# Fitting a minibinder to SpoVG 1

A binding site built largely from strands and loops poses a mixed chemical problem. Its exposed backbone needs hydrogen-bond partners, its hydrophobic side chains need cover, and its charged groups are costly to bury unpaired. Here the site belongs to putative septation protein SpoVG 1 from Listeria innocua serovar 6a, and its partner is a helical minibinder of 92 residues.

Target sequence: MEITDVRLRRVETDGRMKAISSITIDGEFVIHDIRVIDGNEGLFVAMPSKRTPDGEFRDIAHPINSGTRAKIQEAVLAAYEVADEPAVNEESSADESVVEEN

Starting binder: QNYFDEKKADRLIRRLLSKSAYRNIIKKYVNIYKNDEELSADAIHQLMIEDLKAAAKKEESKKDLKLVKELAEAGIYSSAKAMSRAKLLAAQ

Computed backbone of the complex, before any changes:
């Protein structure tokens, strides 16, 4: 399994959510609404979920092993690091794709 | 079939709830889970795990740290189910 594309926009909030992202798996499958969160021990990546009317959440898509979770997190956080400022995400993506190694 | 082991998760949560430091943390994140606007279940679960790990390290308890790590592993299979179980048990 390979993460073949990451698209990310930084968000301007004082809350813990710092970015919203999508990932493309093997050039074939896209997962939206993956979030970069400012945790107490650094940034981490959270998988999407949806609140249901009964007050519960349902997971939408997530890895089922720690290796895959780490691969997704590493890819998304790498994209976050090069996306300097919230207003800059859409401007710098093409330049960074030329520089990025895979 | 069902990768989330509910019985194991319940046992881990009950053991953590027995100590006020962990109980207070769990109740904090259960309240966020019930009322949250922007955070996903996965984000809330991971934040809870971070605070629980910090508390276990402050207590210098290898046993408690192991329990928290096992609860983190349960969240890999379903953060929504892990938080739902925490909500149910914290209300008891």
């Amino acid at each position: 399994m390979e993460i073949t594309d990451v698209r990310l926009r930084r968000v301007e909030t004082d809350g813990r959510m710092k970015a919203i992202s999508s990932i493309t798996i093997d050039g074939e499958f896209v997962i939206h609404d993956i979030r970069v969160i400012d945790g107490n021990e650094g940034l981490f990546v959270a998988m999407p979920s949806k609140r249901t009317p009964d007050g519960e959440f349902r997971d939408i898509a997530h890895p089922i092993n720690s290796g895959t979770r780490a691969k997704i997190q590493e890819a998304v956080l790498a994209a976050y690091e090069v996306a300097d400022e919230p207003a800059v995400n859409e401007e710098s993506s093409a330049d960074e794709s030329v520089v990025e190694e895979n | 079939q069902n990768y989330f082991d509910e019985k194991k998760a319940d046992r881990l949560i009950r053991r953590l709830l027995s100590k006020s430091a962990y109980r207070n943390i769990i109740k904090k994140y259960v309240n966020i889970y019930k009322n949250d606007e922007e955070l996903s279940a996965d984000a809330i679960h991971q934040l809870m795990i971070e605070d629980l790990k910090a508390a276990a390290k402050k207590e210098e308890s290898k046993k408690d740290l192991k329990l928290v790590k096992e609860l983190a592993e349960a969240g890999i299979y379903s953060s929504a189910k892990a938080m739902s179980r925490a909500k149910l048990l914290a209300a008891q």

Every gain, loss or tie described here is a computational estimate, as is every structure. Each variant is made from the best design so far, called the incumbent, and compared with it. Mutations always refer to the binder.

Variant 1. Once A41F/Y77A is introduced, binding is expected to decrease relative to the starting design. In helix 3, Phe41 keeps alanine's backbone hydrogen bond to target Ser49 and its contact with Phe57, while Ala77 in helix 4 gains a backbone bond to target His62. However, binder Tyr33 loses its hydrogen bonds to target Glu56 and Phe57, and binder Lys87 loses its salt bridge to Glu56. The new ring may displace these neighbors.

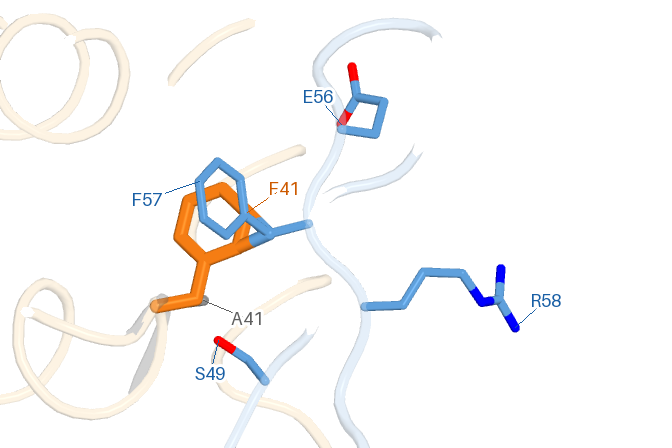
A41F beside target Ser49, Glu56 and Phe57, with the old side chain gray, the new one orange and target residues blue. Only one of the repeated predictions is pictured each time, with dashes for its possible hydrogen bonds; the text counts only contacts that most of the models share.

Variant 2. Q46M/E50Q is a predicted loss for binding. Both helix 3 positions still rest against target Phe44, and Gln50 preserves the hydrogen bond to the target's Asn40 backbone. Methionine, lacking glutamine's amide, gives up the bond to the target's Val45 backbone. That is a plausible cost, although binder Ala80 also loses its hold on target Arg58 and Asp59.

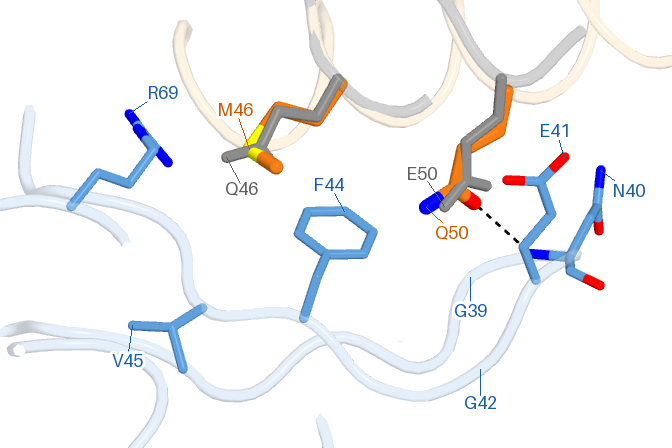
Q46M/E50Q with target Gly39, Asn40, Phe44 and Val45.

Variant 3. The model says Y77W/K87H leaves the interface about as strong as before. Trp77 lies against target Ile64 and bonds through its backbone to His62, residues that tyrosine only grazes. In helix 5, His87 forfeits lysine's salt bridge to target Glu56. The two effects may cancel, and the starting design remains the incumbent.

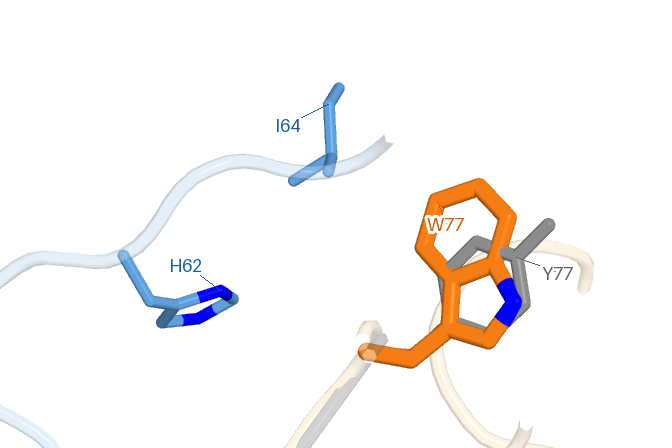
Y77W next to target His62 and Ile64.

Variant 4. Our calculations predict that L39F/Y77F is neutral toward complex formation. Loop residue Phe39 turns a glancing contact into packing against target Arg16 and Ile37, and Phe77 engages target His62 and Ile64. Meanwhile, binder Ile76 slips off target Ile64 and Ser66, so the new packing may simply replace the old.

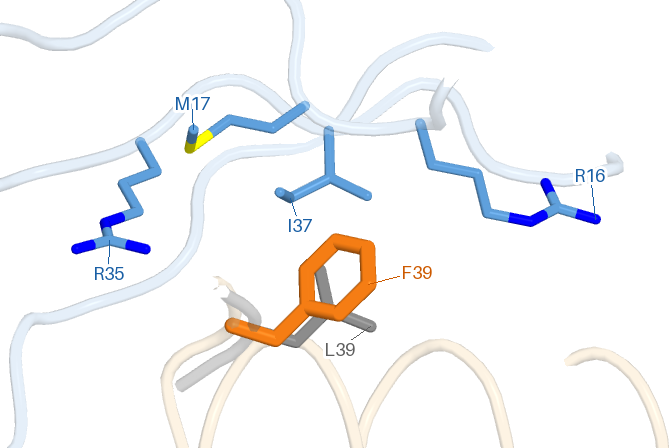
L39F among target Arg16, Met17, Arg35 and Ile37.

Variant 5. For E50Q/I76L, binding is predicted to improve. In helix 4, Ile76 contacts target Ile64, Asn65 and Ser66; leucine trades Ile64 for Arg69 and adds a backbone hydrogen bond to His62. Because it branches farther from the backbone, leucine generally suits helices better, and it may also fit this patch better. Gln50 retains target Asn40 and Phe44 but loses Gly39. Neither mutation is tested alone, and both enter the new incumbent.

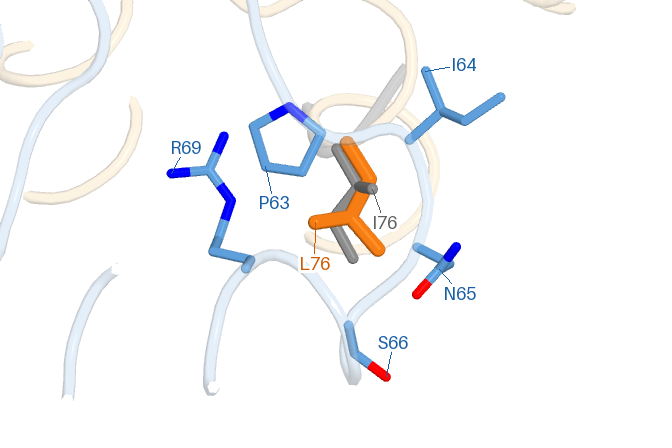
I76L with target Ile64, Asn65, Ser66 and Arg69.

Variant 6. Adding I32F/N35H/S40T should make no real difference to predicted binding. Positions 32 and 35 in helix 2 only brush target Arg51, before and after. In the following loop, Thr40 keeps serine's hydroxyl and its bond to the target's Met47 backbone, while adding contact with Arg35. These mutations are not retained.

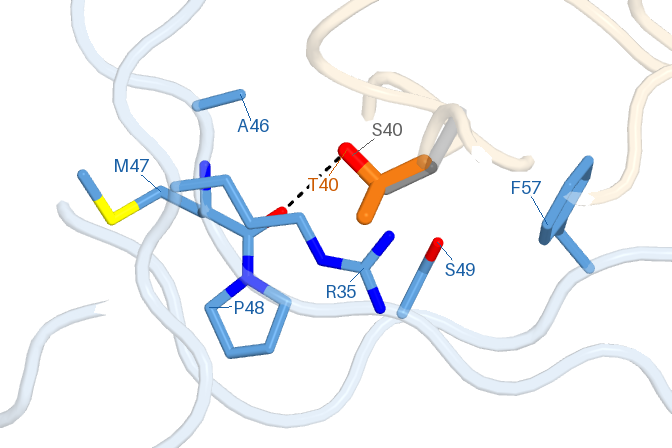
S40T near target Arg35, Met47 and Ser49.

Variant 7. With S40W/L76W/S78Q in place, binding is expected to fall far below the incumbent's. Trp40 spreads across target Asp33, Arg35 and Met47 through Ser49, but the Met47 hydrogen bond disappears, as does binder Ala41's bond to Ser49. Trp76 loses target His62 and Asn65, and loop residue Gln78 exchanges a hydrogen bond to target Asp59 for contact with His62. Extra bulk seems a poor substitute for these polar pairings.

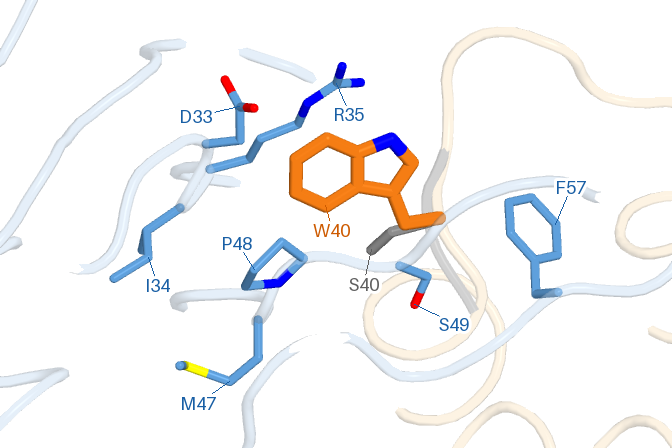
S40W with target Asp33, Arg35, Met47, Pro48 and Ser49.

Variant 8. A41V/S84N/K87N is a computed loss for binding. Val41 keeps alanine's contacts and presses against target Ser49. In helix 5, the asparagines surrender both serine's hydrogen bond and lysine's salt bridge to target Glu56. Binder Tyr33 also loses its bonds to target Glu56 and Phe57, as in variant 1, which suggests that enlarging position 41 disturbs this corner.

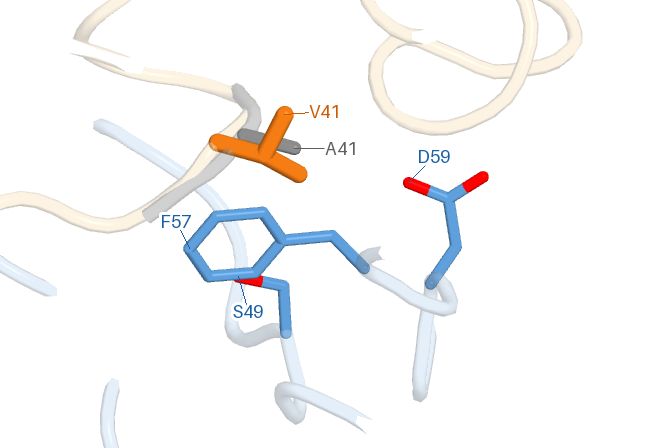
A41V beside target Ser49, Phe57 and Asp59.

Variant 9. The model says A74L/L76I weakens the interface. Position 74 in helix 4 makes no lasting target contact as either residue. Restoring Ile76 recovers target Ile64 but sacrifices Arg69 and the backbone bond to His62. This supports a preference for Leu76, although Leu74 could carry its own cost within the binder.

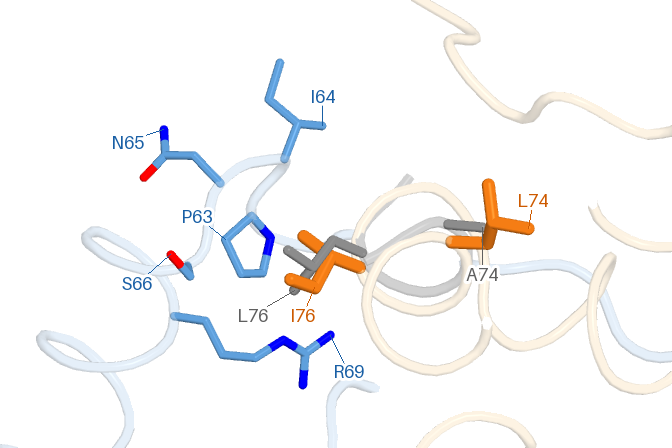
A74L/L76I with target Ile64, Asn65, Ser66 and Arg69.

Variant 10. Our calculations predict that D42W/Q46I/S78N strongly disfavors complex formation. No reliable bound arrangement emerges, so only the old contacts can guide us. In the incumbent, Asp42 of helix 3 forms a salt bridge with target Arg69 and bonds to the Met47 backbone, while binder Gln46 and Ser78 bond to target Val45 and Asp59, respectively. Replacing all three probably removes too much polar anchoring.

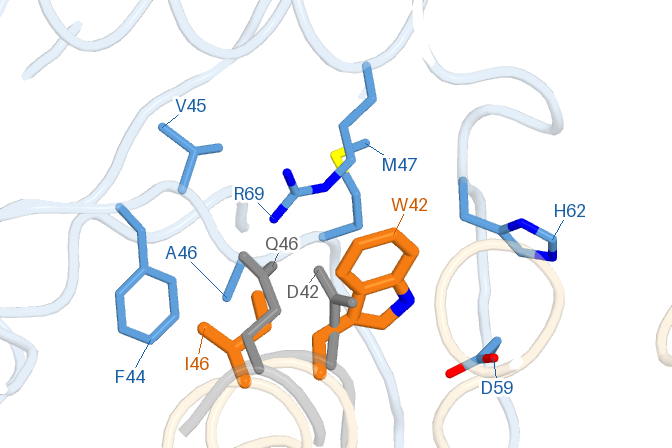
D42W/Q46I with target Phe44, Val45, Met47 and Arg69.

Variant 11. For Y3I/I32Q/D42F, predicted binding deteriorates sharply. Near the N-terminus, Ile3 scarcely reaches target Ile64, which tyrosine covers, and Gln32 loses a marginal contact with target Arg51. Phe42 touches target Ala46, Met47, His62 and Arg69, but its ring cannot supply aspartate's salt bridge or hydrogen bond. Binder Ala41 and Gln46 also lose their original hydrogen bonds. Replacing Asp42 is the likeliest cause, though it is not isolated.

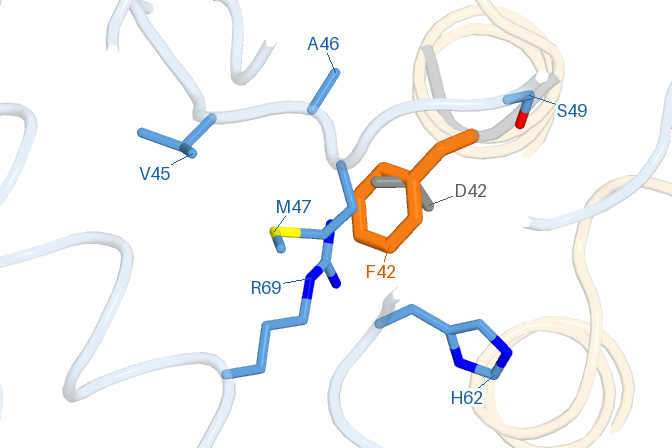
D42F among target Ala46, Met47, His62 and Arg69.

Variant 12. Adding Y33W/L47N/L76N is expected to make binding much weaker. The resulting pose is too uncertain to interpret. In the incumbent, Tyr33 of helix 2 bonds to target Arg51, Glu56 and Phe57, Leu47 of helix 3 covers target Arg16 and Phe44, and Leu76 meets the target's Arg69 patch. Losing the tyrosine hydroxyl and making both leucine positions polar could unsettle all three regions.

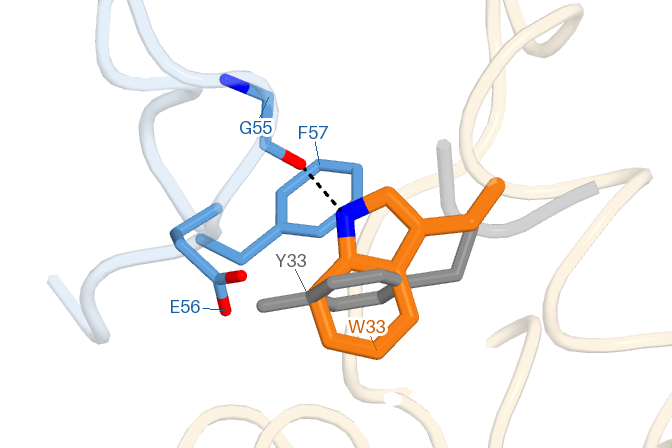
Y33W near target Gly55, Glu56 and Phe57, with the old binder superimposed on the new pose.

Variant 13. Once E59L/S84R is introduced, binding is expected to stay level with the incumbent. Binder position 59 in helix 3 has no persistent target partner either way. Arg84 replaces serine's hydrogen bond to target Glu56 with packing, and despite their opposite charges no salt bridge appears. The incumbent stands.

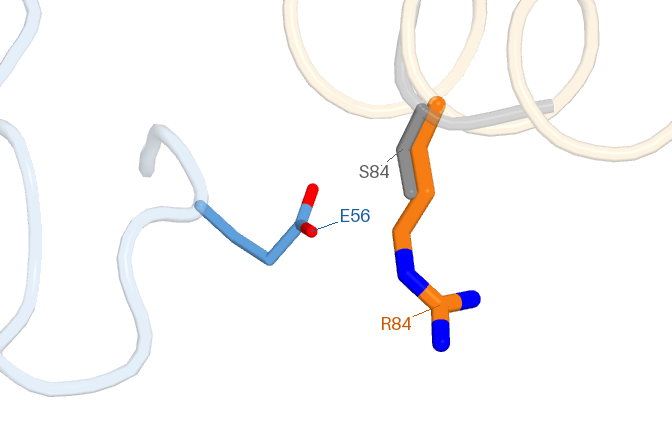
S84R beside target Glu56.

Variant 14. D36S/S84R is a predicted gain for binding. Loop residue Ser36 makes the same backbone hydrogen bond to target Arg51 as aspartate, and Arg84 again lies against target Glu56. Comparison with variant 13 points toward D36S, alone or in concert with Arg84, but the contacts do not explain the gain. Both mutations are carried forward.

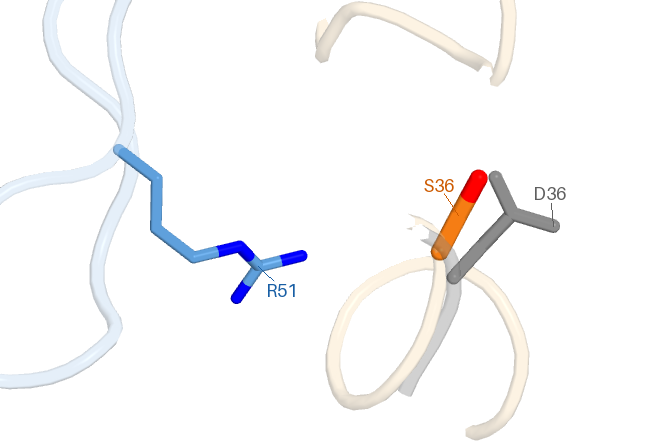
D36S beside target Arg51.

Variant 15. The model says Q1N/E37D/S40G slightly strengthens the interface. Position 1 still has no steady partner. In the loop before helix 3, Asp37 forms a salt bridge with target Arg51 that the incumbent's glutamate lacks. Gly40 gives up the bond to target Met47 and only skims Ser49 and Phe57. Its flexibility may help place the aspartate, though the effects cannot be separated. All three mutations are kept.

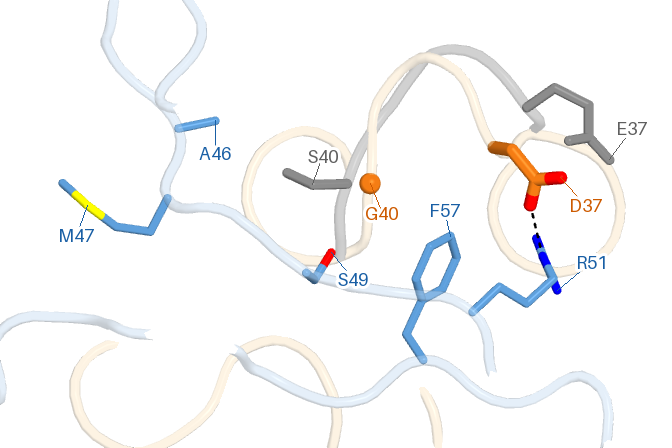
E37D/S40G with target Met47, Ser49, Arg51 and Phe57.

The best design overall is this last incumbent, Q1N/D36S/E37D/S40G/E50Q/I76L/S84R. It is predicted to bind far better than the starting design, and its interface is modelled with confidence.

Final binder: NNYFDEKKADRLIRRLLSKSAYRNIIKKYVNIYKNSDELGADAIHQLMIQDLKAAAKKEESKKDLKLVKELAEAGLYSSAKAMRRAKLLAAQ

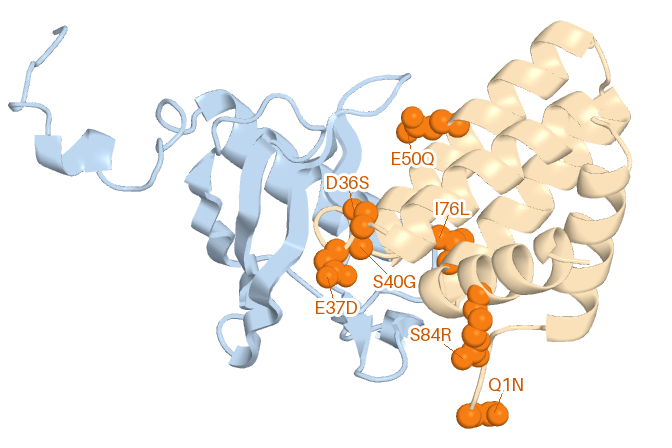
The final complex, with the target pale blue, the binder pale orange and side chains that differ from the start as orange spheres.

The predictions favor a binder whose helix 3 pairs with the target's backbone while covering the nonpolar surface nearby. That means a small Ala41 against target Phe57, a carboxylate at position 42 for target Met47 and Arg69, an amide at 46 for target Val45, and Leu47 and Gln50 over target Phe44. On the flanks, they favor Tyr33 at target Glu56 and Phe57, Leu76 at target Ser66 and Arg69, and Ser78 and Ala80 at target Asp59. The preferred loop combines Ser36, Asp37 and Gly40 near target Arg51, while binder Arg84 and Lys87 face target Glu56.

Binder position 77 appears to accept different aromatic rings, and position 40 different small residues. The predictions discourage enlarging Ala41, placing tryptophan at 40 or 76, making the interface leucines polar, and above all replacing Asp42 with an aromatic side chain. Because every variant combines mutations, each of these preferences is an inference.